Side-chain swaps in a minibinder against a molybdopterin synthase subunit

Target, the molybdopterin synthase sulfur carrier subunit from Gilvibacter: MELQLKYFGRIAELTGKSEEVRSAAVDTVAALNDVLKKEYPGLAMASYSIAVDHEIVRGEYPLPAKAEVALLPPFSGG

Starting binder, 71 residues: DPALLEALRAEIDRLSREGDPEKAREVRRLLRQLPPDKLEAFTRIFFAVFNPNAPPEEILDFMLEAARWMN

The two are predicted to dock like this:
Amino acid sequence: MELQLKYFGRIAELTGKSEEVRSAAVDTVAALNDVLKKEYPGLAMASYSIAVDHEIVRGEYPLPAKAEVALLPPFSGG
Amino acid sequence: DPALLEALRAEIDRLSREGDPEKAREVRRLLRQLPPDKLEAFTRIFFAVFNPNAPPEEILDFMLEAARWMN
């Protein structure tokens, strides 16, 4: 799979980048989450939502072969 | 969803008044460029993460970043 990843807000600080293209052998959002948390340990303690091709998704949602994926932290101040 | 779009418009109006009117104008410009299905997706994503207590600048910066991402 080839994934286009976008990191919003503080997620970009935790990964050190605002976006990346990644080849990963993952077939669900949960599997992708596990891979990202191993690569970027700061994500393990972070709260965020995931959007795939502009739809908020969860857990076992399947990843298409080429996906646009965004990590969206909650707003601060709340 | 017409109700969510109206709520989005009202929030952008608030951010213009209480925050940065130039950033709010740029948000409106970018959102007008989106086809209807992407505007609906933007609206759903925004309200999924939205917190009205966040600083207006943070909300506007997110809207700019997300609108650019979707264009």

The site spans target strands bearing Lys6, Glu68, Ala70 and Leu72, and loops bearing Phe8, His54, Ile56 and the tail from Pro74 to Gly78. The binder meets it with helices 3 and 4 and their connecting loop. All structures and effects on binding here are computed, not measured. Each candidate is made from and compared with the reference, the best design so far.

1. Asparagine 53 goes to histidine, glutamate 65 to glycine and alanine 66 to asparagine. Loop residue Asn53 grazes target Gly77; in helix 4, Glu65 forms a salt bridge with target Lys6 and, like Ala66, touches target Phe8. When introduced together, these swaps greatly impair predicted binding. Gly65 loses the bridge and may loosen the helix, although no swap is isolated.

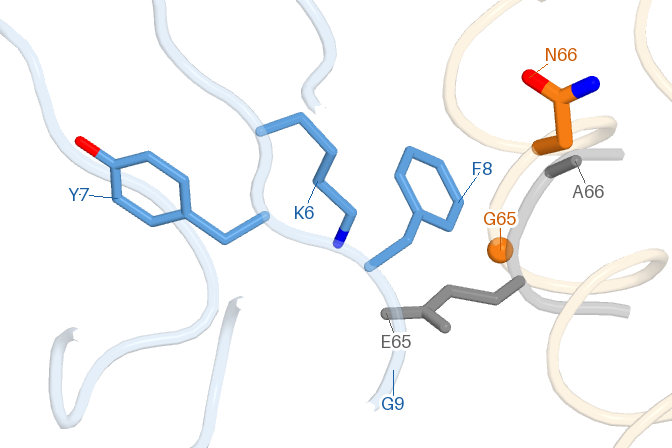
Glutamate 65 to glycine and alanine 66 to asparagine near target Lys6 and Phe8, with old side chains gray, new ones orange and target residues blue. These views use one predicted model apiece and draw its polar contacts as dashes; the text goes by what most predictions agree on, which may be fewer bonds.

2. Valine 49, which rests on target Phe75 from helix 3, goes to leucine. Scoring this swap suggests better binding, and the candidate becomes the reference. Leu49 also reaches target Leu72, and spanning both hydrophobic residues probably outweighs the packing its neighbors lose.

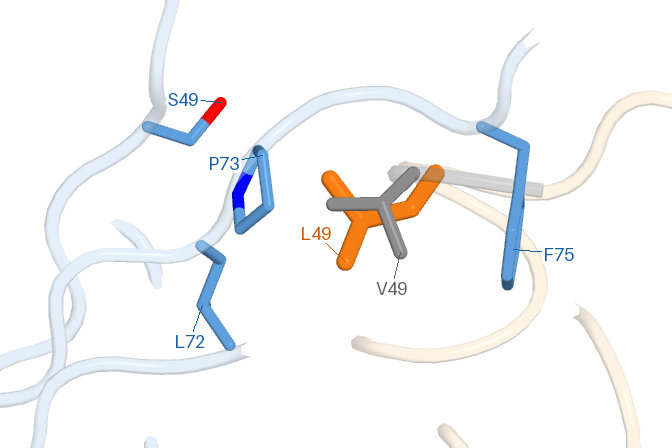
Valine 49 to leucine near target Leu72 and Phe75.

3. Leucine 49, lying against target Leu72 and Phe75, goes to aspartate. Predicted binding under this swap is severely impaired. The binder cannot be placed reliably, plausibly because burying a charge in this hydrophobic patch is costly.

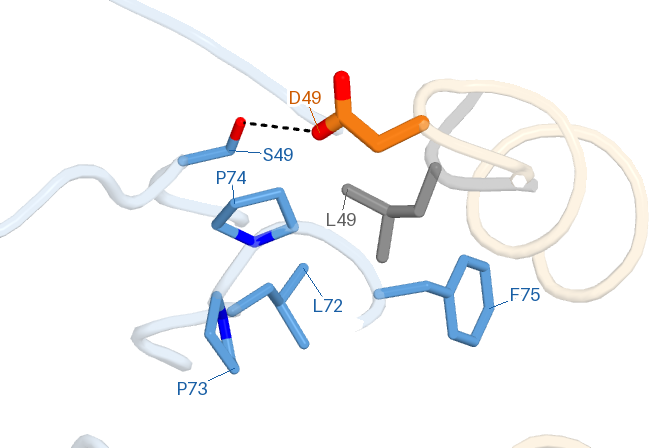
Leucine 49 to aspartate near target Leu72 and Phe75.

4. Alanine 41 goes to leucine, isoleucine 59 to valine and phenylalanine 62 to tyrosine. Ala41 and Ile59 graze target His54 and Phe75, respectively, while Phe62 nestles among target Phe8, Leu72 and Phe75. With this combination, predicted binding gets much worse. No dependable pose emerges; a hydroxyl in the nonpolar surroundings of position 62 is one possible cause.

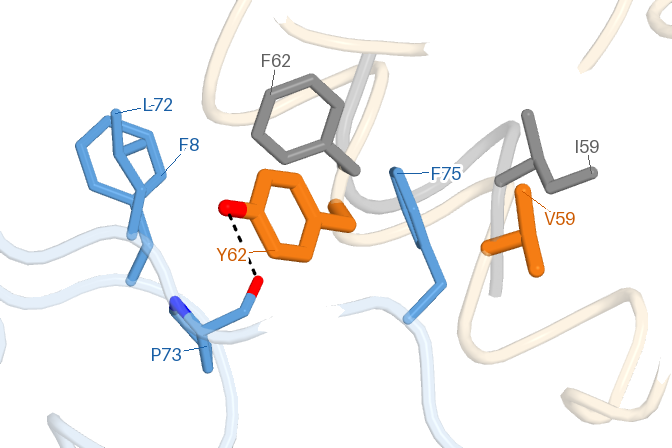
Phenylalanine 62 to tyrosine and isoleucine 59 to valine near target Phe8, Leu72 and Phe75.

5. Alanine 41 goes to tyrosine, and alanine 54 and glutamate 65 both go to histidine. Ala41 skims target His54, Ala54 meets target Phe75 from the loop, and Glu65 pairs with target Lys6. Applied together, the swaps are expected to yield a far looser binder. Its placement is uncertain, so crowding and a lost salt bridge remain conjectures.

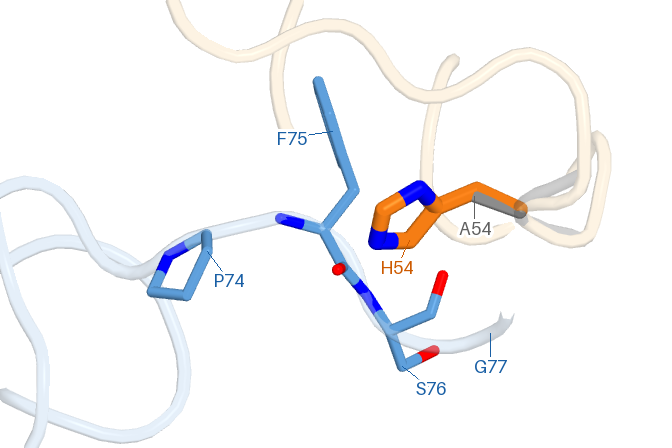
Alanine 54 to histidine near target Phe75 and Ser76, with the variant laid onto the earlier design's pose.

6. Leucine 49 goes to phenylalanine, phenylalanine 50 to serine and leucine 64 to isoleucine. Leu49 contacts target Leu72 and Phe75, Phe50 grazes the latter, and Leu64 has no lasting contact. When introduced, these swaps sharply impair modelled binding. Phe49 lies against target Ser49, Ile56 and Leu72, and Ser50 meets target Phe75. Binder Asn51 and Glu58 lose their hydrogen bonds to the target Ser76 backbone, suggesting a disturbed hold on the tail.

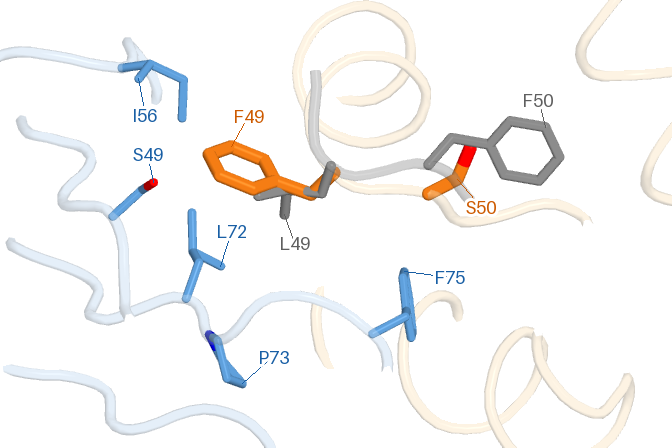
Leucine 49 to phenylalanine and phenylalanine 50 to serine near target Ile56, Leu72 and Phe75.

7. Isoleucine 45 goes to tyrosine, glutamate 58 to leucine and glutamate 65 to aspartate. Ile45 touches target His54 and Ile56, Glu58 hydrogen-bonds to target Ser76, and Glu65 pairs with target Lys6. Scoring the set suggests much poorer binding. Tyr45 adds contacts with target Ala51 and Leu72, and Asp65 keeps the salt bridge, but the hydrogen bonds to target Ser76 vanish, which may contribute to the decline.

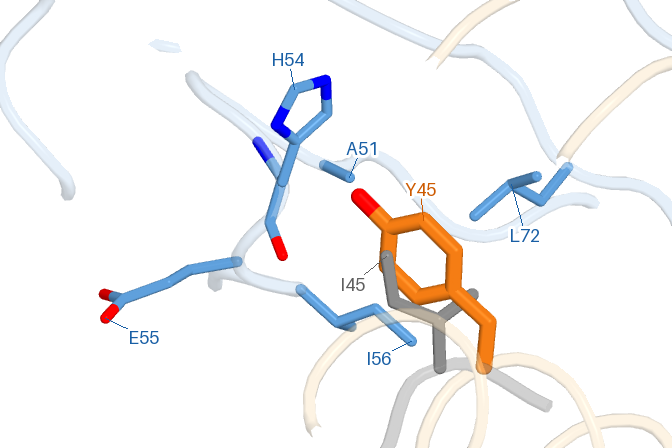
Isoleucine 45 to tyrosine near target Ala51, His54, Ile56 and Leu72.

8. Leucine 49, in contact with target Leu72 and Phe75, goes to proline. Computed binding under this swap is greatly impaired. Pro49 makes no persistent target contact and, lacking an amide hydrogen, may also distort the end of helix 3.

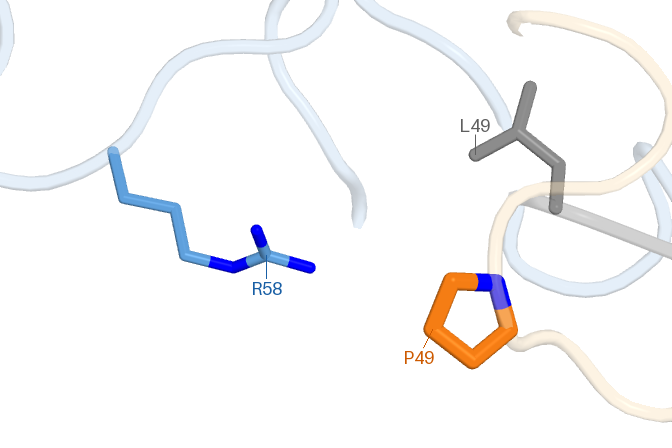
Leucine 49 to proline with target Arg58, the old binder laid onto the new pose.

9. Aspartate 1 goes to serine, and alanine 10 and phenylalanine 50 both go to arginine. Only Phe50 reaches the target, brushing its Phe75. For this trio, predicted binding gets worse. Arg50 brushes the same ring, and the contacts do not explain the loss.

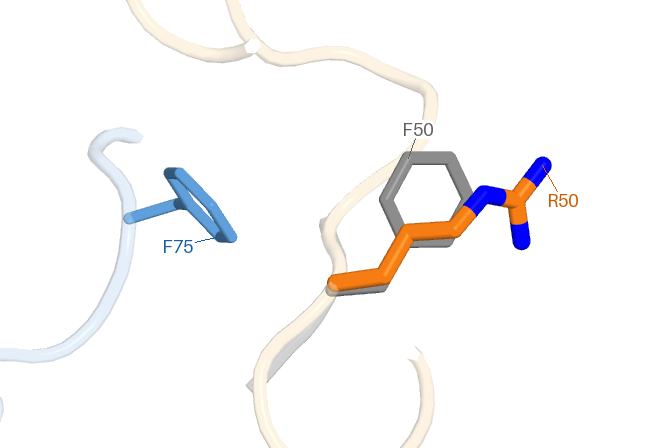
Phenylalanine 50 to arginine near target Phe75.

10. Alanine 41, grazing target His54 from helix 3, goes to leucine. This swap, applied alone, is predicted to yield a looser binder. Leu41 settles against that histidine while binder Lys38 loses contact with it, so the added bulk may displace a useful interaction.

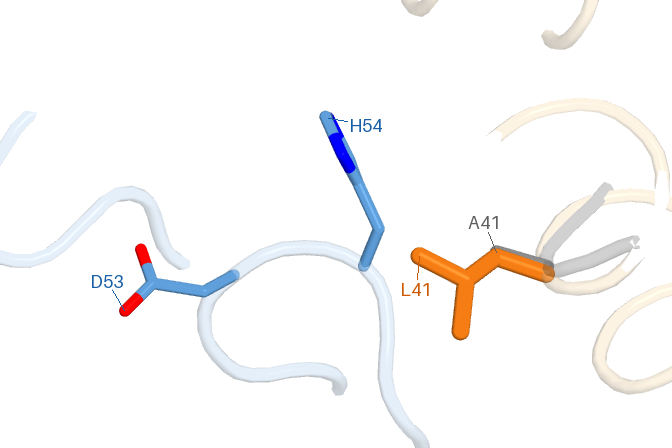
Alanine 41 to leucine near target Asp53 and His54.

11. Leucine 15 and proline 35 both go to serine, and alanine 66 to leucine. Only Ala66 contacts the target, at its Phe8. When introduced, these swaps improve predicted binding, and all three enter the reference. Leu66 may cover the aromatic ring more fully, though the serines could also contribute.

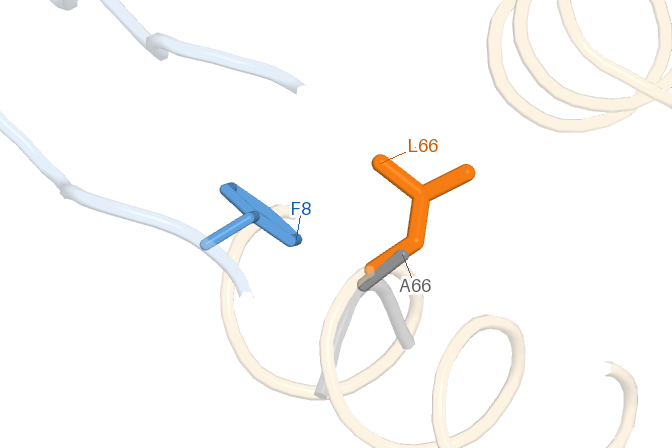
Alanine 66 to leucine near target Phe8.

12. Phenylalanines 46 and 50 go to leucine, and glutamate 58 to serine. Both rings skim target Phe75, while Glu58 hydrogen-bonds to the backbone and side chain of target Ser76. Scoring this candidate suggests poorer binding. The leucines sit against target Phe75, but Ser58 lacks those hydrogen bonds and binder Asn51 loses its own to target Ser76 and Gly77. Extra packing apparently fails to replace this polar network.

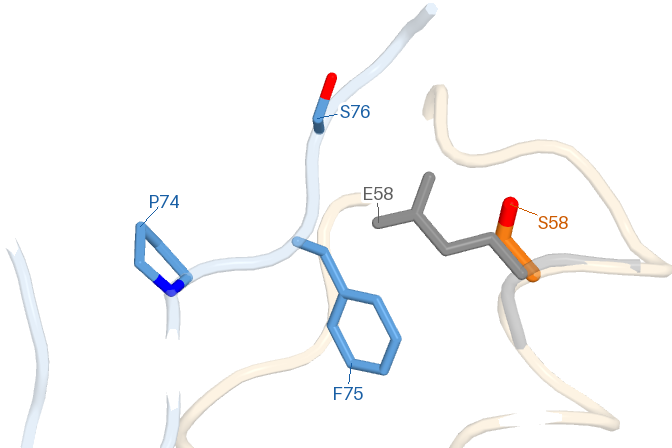
Glutamate 58 to serine near target Phe75 and Ser76.

13. Leucine 64, in helix 4 without a regular target partner, goes to isoleucine. Predicted binding under this swap is essentially preserved, and the reference keeps leucine. Ile64 also stays out of the interface, which suggests that candidate 6 suffers from its other swaps.

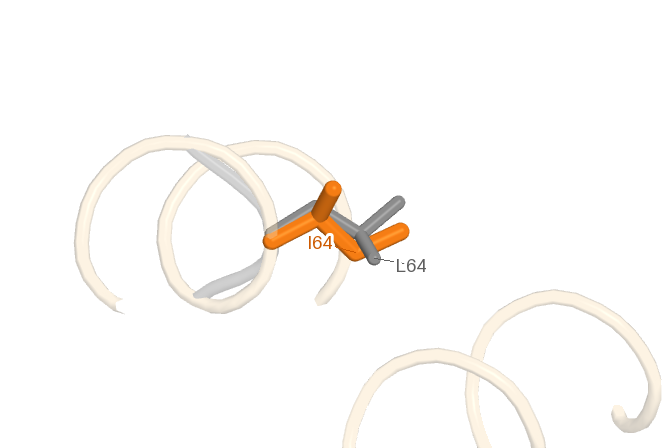
Leucine 64 to isoleucine, with no target residue close enough to draw.

14. Leucine 4 goes to glutamate, leucine 49 to valine and leucine 66 to alanine. Leu4 lies outside the interface, Leu49 now touches target Ile56, Leu72 and Phe75, and Leu66 meets target Phe8. Here, modelled binding gets worse. Val49 retains only target Phe75 and Ala66 offers target Phe8 less surface, consistent with reduced hydrophobic burial, although Glu4 may matter too.

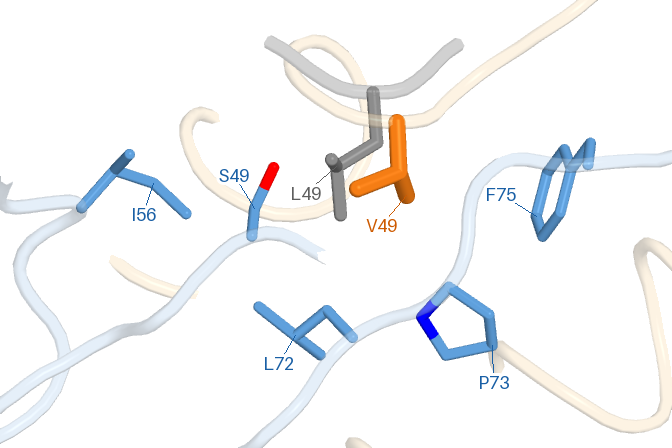
Leucine 49 to valine near target Ile56, Leu72 and Phe75.

15. Glutamate 65 goes to arginine. The glutamate pairs with target Lys6, touches target Phe8 and hydrogen-bonds to the target Gly9 backbone. Applied to the reference, the swap is expected to yield a far looser binder. Arg65 keeps the ring contact and reaches the target Ser18 backbone but loses both earlier polar partners. Replacing attraction to the lysine with repulsion is the likely cause.

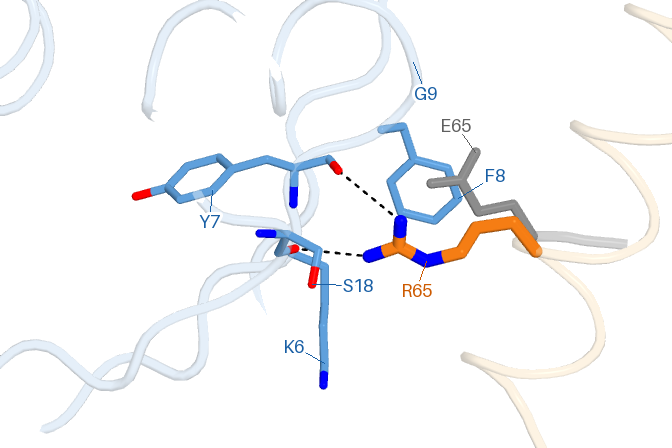
Glutamate 65 to arginine near target Lys6, Phe8, Gly9 and Ser18.

16. Aspartate 1 goes to serine, glutamate 6 to alanine and alanine 10 to arginine. These binder residues, at the N-terminus and in helix 1, have no stable target contacts. When introduced, the swaps improve predicted binding and enter the reference. The new residues likewise stay off the target, so contacts do not explain the gain. Candidate 9 shares two of these swaps, hinting that Arg50 is its liability, though the backgrounds differ.

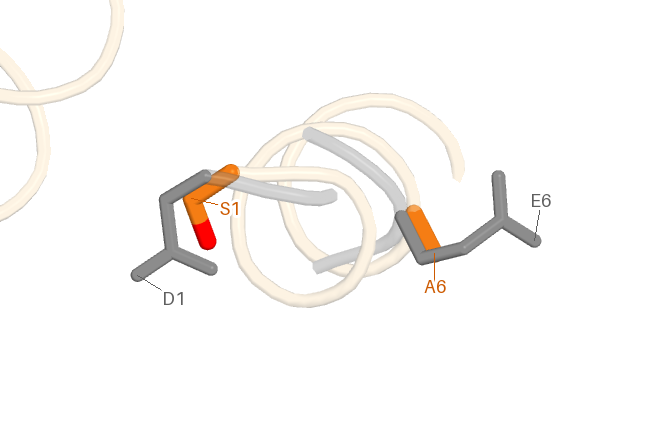
Aspartate 1 to serine and glutamate 6 to alanine, with no target residue close enough to draw.

Candidate 16 is the best design overall, with a confidently modelled interface and far better predicted binding than the start. It carries Ser1, Ala6, Arg10, Ser15, Ser35, Leu49 and Leu66.

Final sequence: SPALLAALRREIDRSSREGDPEKAREVRRLLRQLSPDKLEAFTRIFFALFNPNAPPEEILDFMLELARWMN

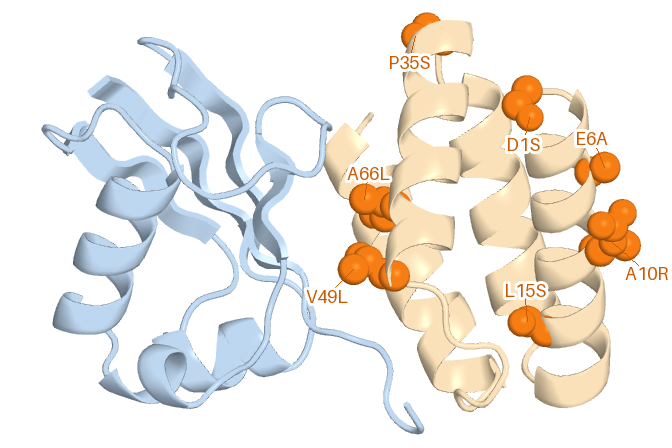
The final complex, with the target pale blue, the binder pale orange and side chains that differ from the start as orange spheres.

The predictions favor a closely fitted hydrophobic face on the binder. Leucine is the best residue tried at position 49, spanning target Ile56, Leu72 and Phe75. Phe62 and Leu66 cover target Phe8, although evidence for both comes from combined swaps. Ile45, Trp69 and Met70 meet target His54, and Phe46 and Ala54 meet target Phe75, but none is tested alone.

They also favor polar anchors around that face: an acid at position 65 opposite target Lys6, and Glu58 with Asn51 hydrogen-bonding to the target's tail. Choices to avoid are aspartate or proline at binder position 49, arginine at 65 and leucine at 41. Less certainly, the predictions disfavor phenylalanine at 49, arginine at 50, tyrosine at 62 and giving up the hydrogen bonds of Glu58.